Interviewer: The target is a DUF493 domain-containing protein from a Saprospiraceae bacterium: MDSPNKDTSNFRKLLAEEISWPHVYMFKFIVPANLDKEAQIIELFPADSEVSFRSSRTGKYTSITIKSLMNTPDEVLDLYKKAAEIEGVTSL

The starting binder is a nanobody, numbered sequentially along its chain: EVQLVESGGGLVQPGGSLRLSCAASGRIFTITAMGWYRQAPGKGRELVAGILVSNGLKGYADSVKGRFTISRDNAKNTLYLQMNSLRPEDTAVYYCAFLPTIPVFGPTEKEDYWGQGTLVTVSS

Predicted complex (target, then binder):
Amino acid sequence: MDSPNKDTSNFRKLLAEEISWPHVYMFKFIVPANLDKEAQIIELFPADSEVSFRSSRTGKYTSITIKSLMNTPDEVLDLYKKAAEIEGVTSL
Amino acid sequence: EVQLVESGGGLVQPGGSLRLSCAASGRIFTITAMGWYRQAPGKGRELVAGILVSNGLKGYADSVKGRFTISRDNAKNTLYLQMNSLRPEDTAVYYCAFLPTIPVFGPTEKEDYWGQGTLVTVSS
Repeated sequence: MDSPNKDTSNFRKLLAEEISWPHVYMFKFIVPANLDKEAQIIELFPADSEVSFRSSRTGKYTSITIKSLMNTPDEVLDLYKKAAEIEGVTSL
Repeated sequence: EVQLVESGGGLVQPGGSLRLSCAASGRIFTITAMGWYRQAPGKGRELVAGILVSNGLKGYADSVKGRFTISRDNAKNTLYLQMNSLRPEDTAVYYCAFLPTIPVFGPTEKEDYWGQGTLVTVSS
């Protein structure tokens, strides 16, 4: 039960109970399609992450998928918290 | 001022390879990120590949992963895109973009520098 606009304590519990850690976690973000916003998201992640893009049909948005090894649920939550500080970014 | 010039485009058969280059001319500023975008007829512009200067982290569009490689020449602020196993759907105008670390026009959001584009046509 992952809802970026809802109760993060339920999300943390789900992560802790349903996943064995460490885990290669897959993050997904929607950002405005410009290099500044795209770079701001990618900069949050370790250099050994796997990053892929998919543009919206109109090219106005970029979907960014990042697979990164996370050691704990709190690392995942911290990254979502940092991503939420970036204007115009939607966490999925 | 910085001007970006793409080169290396052309006509190539499916399965072929091309190497795109993007050279900066003029005053060179510290760069945070660099990227290749493409725009095919009737489609929106898409990010194809990007690289962070700080740690070298690279990202690719799903459609090109495993076939394209982005790289840079640190000394010359030159960006490359090696395109292998080209397909007809890779046909597009390819643009490079550089994101400077310091905003050129004041303390507002950073703005990208863009090239004029180089055409890649993949056809039999």

Where do they meet?

Designer: On the target's helix from Leu35 to Glu43, the strand from Ser49 to Ser55, and nearby loops. The binder's CDR3 meets target Leu35 and Asp36, its CDR2 lies around target Ile42, and its framework hydrogen-bonds along the strand. All structures and changes in binding here are computed, and none is measured.

Interviewer: What happens with G59I, in CDR2?

Designer: It is predicted to bind far worse. Binder Gly59 only grazes target Val51 and Phe53, and with isoleucine there is no reliable model of the complex. Its neighbour Tyr60 pairs backbone to backbone with those same residues, so a side chain may obstruct that close approach.

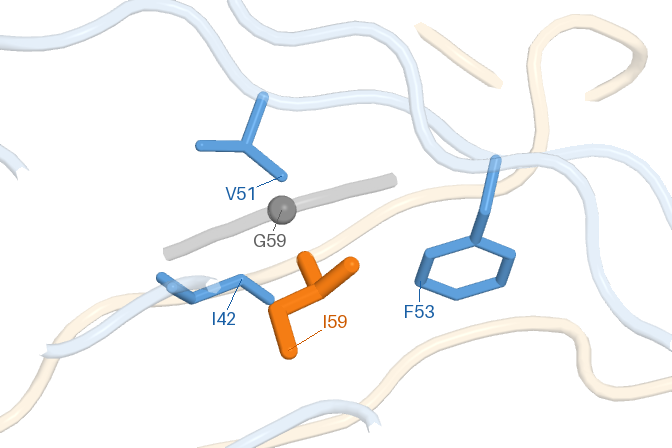
G59I beside target Ile42, Val51 and Phe53, with the old side chain in gray, the new one in orange and target residues in blue. Here and below, any dashes link polar atoms that lie close in one sampled model; some don't hold up in repeat predictions, and the text doesn't count them.

Interviewer: And G50R with L57I, both in CDR2?

Designer: That pair scores far below the start. Where glycine just brushed target Phe53, arginine presses against it and Ile42, while binder Ile57 loses leucine's contact with target Ser49. Binder Tyr37 also loses its hydrogen bonds to target Leu35 and Glu38. A bulky charge may be prying open a greasy patch, though the mutations cannot be separated.

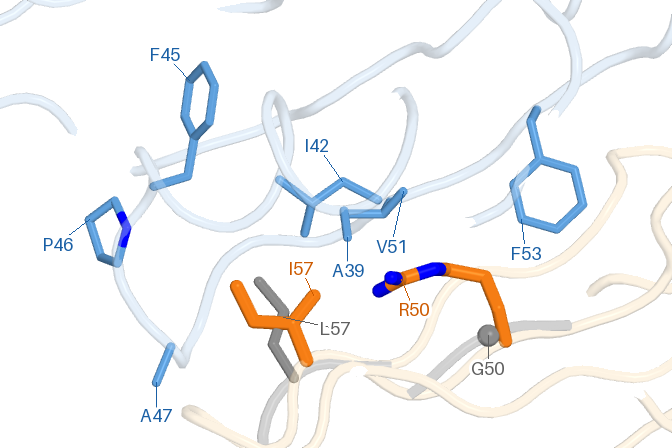
G50R and L57I among target residues including Ile42, Ala47, Val51 and Phe53.

Interviewer: What about L99M, in CDR3?

Designer: It is expected to hurt. Methionine rests against target Leu35 and Asp36 just as leucine does, so the contacts don't explain the loss.

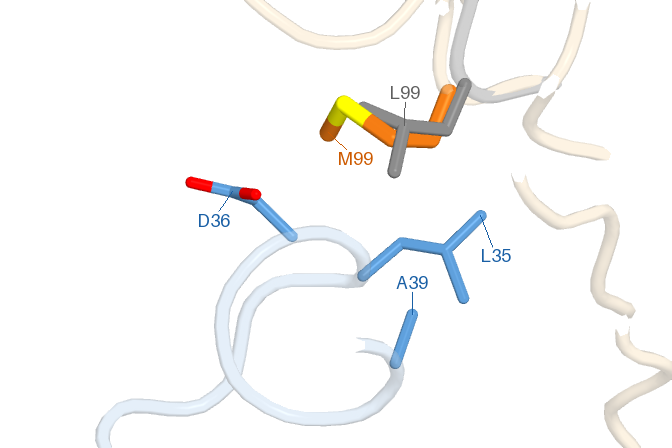
L99M near target Leu35, Asp36 and Ala39.

Interviewer: How does D112L fare in the same loop?

Designer: It scores about level, and the working design remains the starting sequence. The aspartate's hydrogen bond to the backbone of target Leu35 gives way to nonpolar contact with that residue, perhaps an even trade.

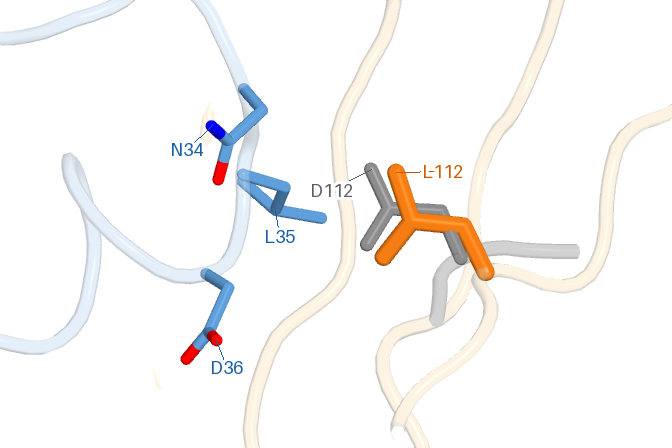
D112L near target Asn34, Leu35 and Asp36.

Interviewer: What does G59R do?

Designer: The prediction is far worse binding. Glycine's light touch on target Val51 and Phe53 is replaced by no dependable pose at all. Arginine probably finds too little room, in surroundings that suit a charge poorly.

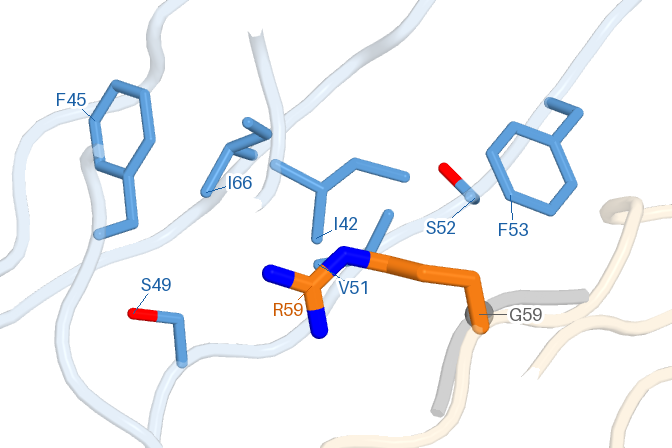
G59R laid onto the earlier design's pose, near target residues including Ile42, Val51 and Phe53.

Interviewer: And K110R, in CDR3?

Designer: That is predicted to bind better and becomes the working design. Lysine scarcely reaches target Asp36, whereas arginine lies against it and forms a salt bridge. Its broad, flat charged group is probably better placed to meet the carboxylate.

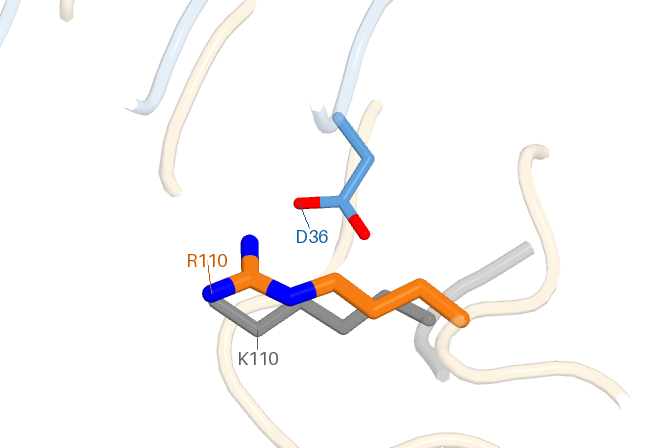
K110R beside target Asp36.

Interviewer: What comes of G59L?

Designer: It scores far below the working design. Where glycine skimmed target Val51 and Phe53, leucine leaves the complex without a credible pose. Leucine normally suits such hydrophobic neighbours, which points to space as the problem.

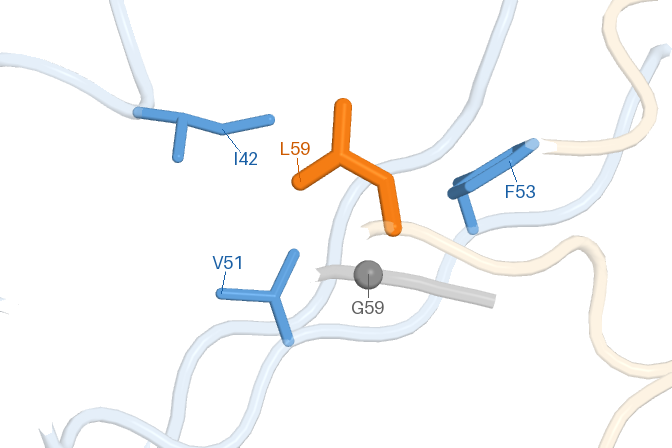
G59L near target Ile42, Val51 and Phe53.

Interviewer: How about G35Y in CDR1, together with D112E?

Designer: The pair is expected to help, and both are carried forward. Binder Gly35 hardly met the helix, but tyrosine lies against target Leu35 and Glu38 and hydrogen-bonds to the backbone of Leu35 and Ala39. Binder Asp112 was by now only grazing target Leu35, and the longer glutamate both contacts it and bonds to its backbone.

Binder Tyr37 trades its hydrogen bond to that leucine for packing, and Ala97 comes into contact as Ala33 withdraws. The leucine seems better enclosed, but neither mutation can take the credit alone.

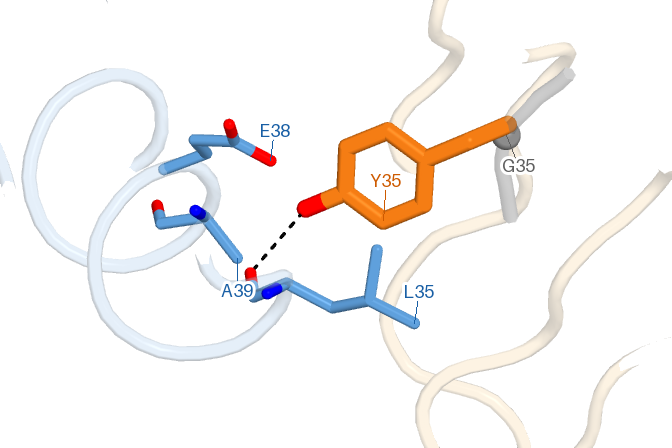
G35Y beside target Leu35, Glu38 and Ala39.

Interviewer: What about T32F in CDR1, with R110E?

Designer: Together they are predicted to bind far worse. Phenylalanine settles against target Ala39 and Glu43, which threonine only skimmed, but Glu110 loses arginine's contact with target Asp36. Binder Leu99 also leaves Asp36, and Glu112 loses its hydrogen bond. Repulsion between the acids is a plausible cause, though phenylalanine may contribute.

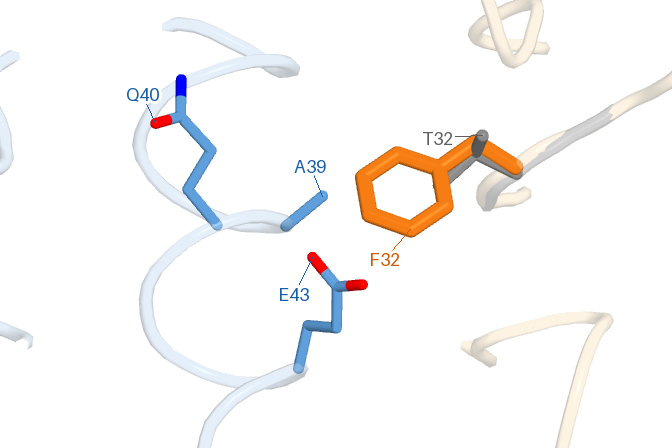
T32F near target Ala39, Gln40 and Glu43.

Interviewer: And Y35F with G59T?

Designer: This round scores far below the working design. Without the hydroxyl, binder Phe35 still touches target Leu35 and Ala39 but cannot bond to their backbone. Thr59 presses into target Ile42, Val51 and Phe53, where glycine made little contact, and binder Glu46 and Leu47 let go of target Ser55. Since other replacements of Gly59 fare so poorly alone, the hydroxyl's worth stays uncertain.

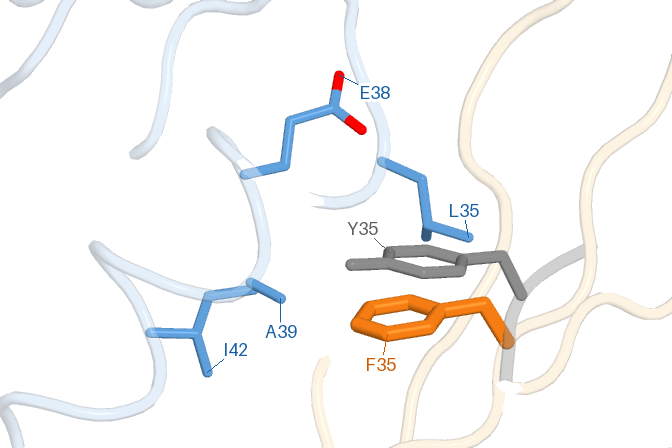
Y35F near target Leu35, Glu38, Ala39 and Ile42.

Interviewer: What does G50D do alone?

Designer: It is expected to hurt badly. Binder Gly50 sits lightly by target Phe53, and aspartate yields no trustworthy pose. With the arginine variant, this suggests a tight, nonpolar spot that tolerates neither charge.

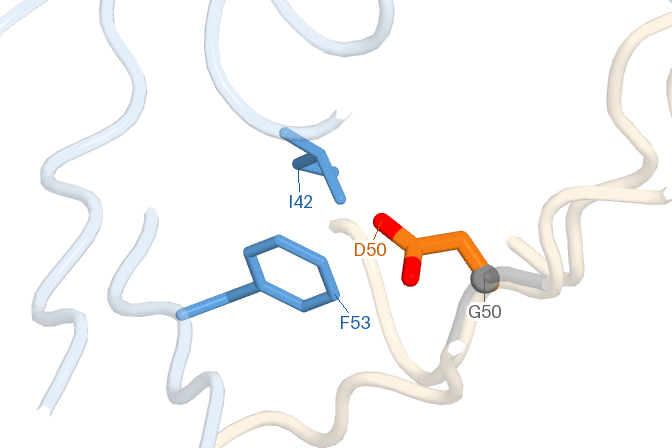
G50D laid onto the earlier design's pose, near target Ile42 and Phe53.

Interviewer: How do Y35H and L99F fare together?

Designer: Far worse binding is predicted. Binder Tyr35 and Leu99 both held target Leu35, and the variant cannot be placed with confidence. Histidine may be too short for tyrosine's hydrogen bonds, or phenylalanine too bulky for leucine's place.

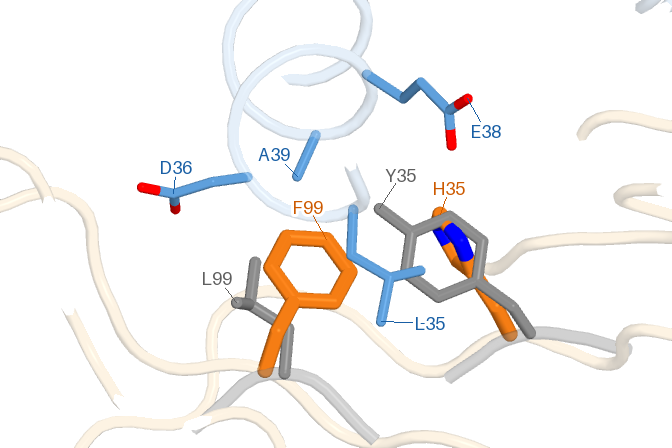
Y35H and L99F near target Leu35, Asp36, Glu38 and Ala39.

Interviewer: And R110H with E112Y?

Designer: They score far below the working design. Histidine, shorter and mostly uncharged, keeps no stable contact where arginine met target Asp36. Binder Tyr112 still touches target Leu35 but hydrogen-bonds to Asn34 instead, and binder Ala97 loses the leucine. Both variants that replace Arg110 lose its contact, though each carries a second mutation.

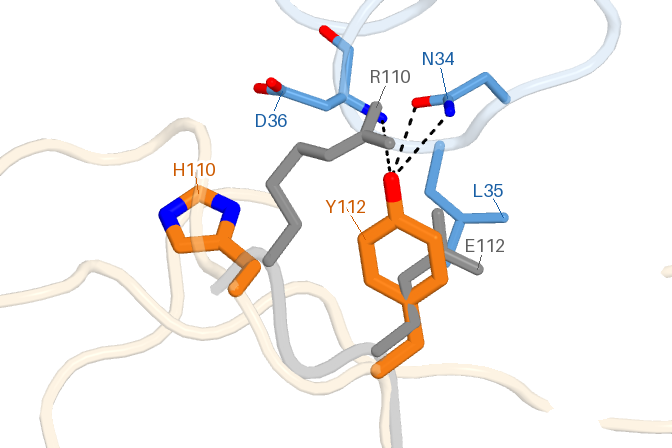
R110H and E112Y near target Asn34, Leu35 and Asp36.

Interviewer: What about K58R, in CDR2?

Designer: Predicted binding is essentially unchanged, so lysine stays. Either side chain makes only glancing contact with target Val51, apparently leaving arginine nothing to gain.

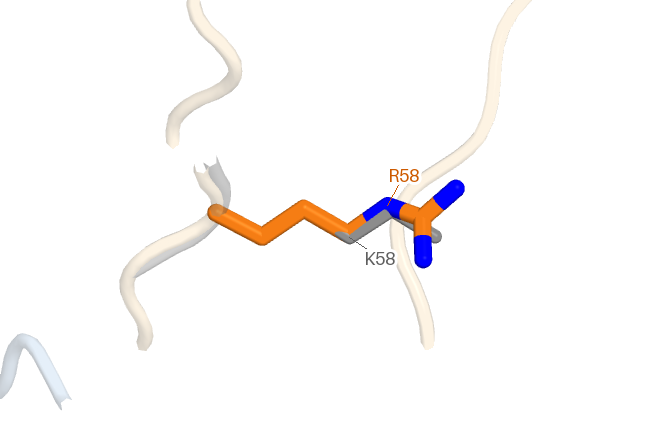
K58R, with no target residue close enough to be drawn.

Interviewer: And L52G with K58V?

Designer: That combination is predicted to bind worse. Glycine gives up leucine's contacts with target Ile42 and Glu43, while valine stays as marginal as lysine. Binder Asn55 gains hydrogen bonds to the backbone of target Ile42 and Phe45, evidently without compensating. The missing leucine is the likelier cause, although it is not isolated.

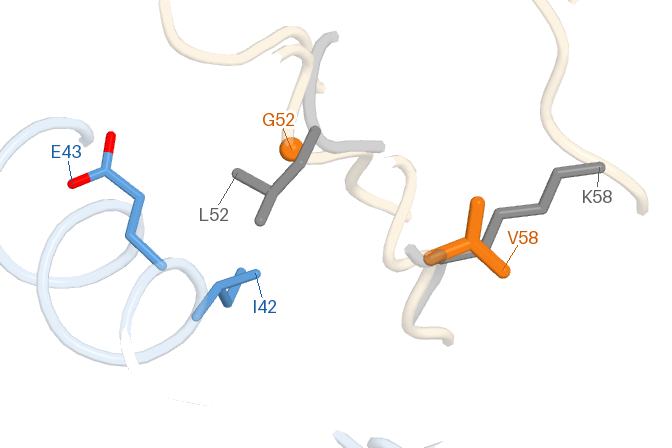
L52G and K58V with target Ile42 and Glu43.

Interviewer: What happens with G59F?

Designer: It scores far below the working design. The ring makes far fuller contact than glycine, against target Ile42, Val51 and Phe53. But binder Tyr35 loses target Glu38 and its bond to Ala39, and binder Glu46 loses target Ser55. The ring seems to act as a wedge, gaining local contact at the expense of the wider fit.

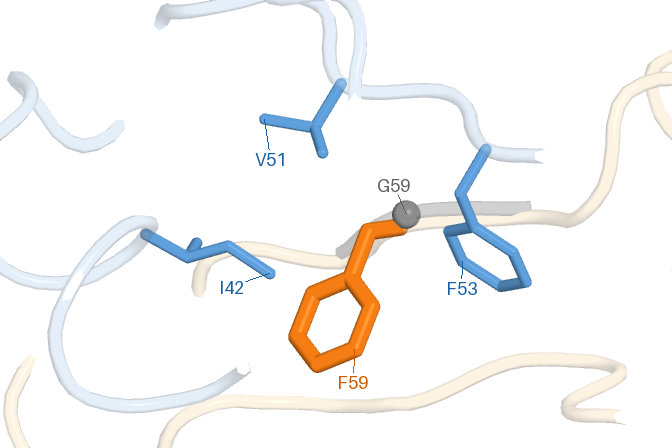
G59F beside target Ile42, Val51 and Phe53.

Interviewer: Which design comes out best overall?

Designer: The one carrying G35Y, K110R and D112E, which is predicted to bind far better than the start and has a confidently modelled interface: EVQLVESGGGLVQPGGSLRLSCAASGRIFTITAMYWYRQAPGKGRELVAGILVSNGLKGYADSVKGRFTISRDNAKNTLYLQMNSLRPEDTAVYYCAFLPTIPVFGPTEREEYWGQGTLVTVSS

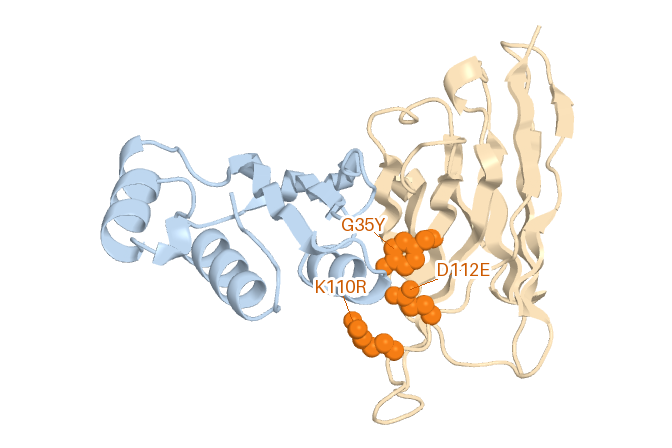
The whole final complex, with the target in pale blue, the binder in pale orange and side chains that differ from the start as orange spheres.

Interviewer: So what does this target want from a binder?

Designer: The predictions favor enclosing target Leu35, here with binder Tyr35, Tyr37, Ala97, Leu99, Glu112 and Trp114. Tyr35 and Glu112 also hydrogen-bond to the target's backbone, though their benefit is seen only as a pair. Leucine is preferred to methionine at binder position 99, and arginine to lysine at 110, facing target Asp36. That arginine's salt bridge does not persist in the final model, but its contact does.

Around target Ile42, they favor hydrophobic cover from binder Leu52 and Leu57. Along the strand, the model retains backbone pairing through binder Tyr60 and Asp62, and a salt bridge from Lys65 to target Glu50, though none of these is varied.

They disfavor an acid facing target Asp36, a charge at binder position 50, and every replacement tried at 59, whether hydrophobic, polar or charged. Next to target Val51 and Phe53, the predictions favor keeping both glycines, probably because they let the two proteins lie close.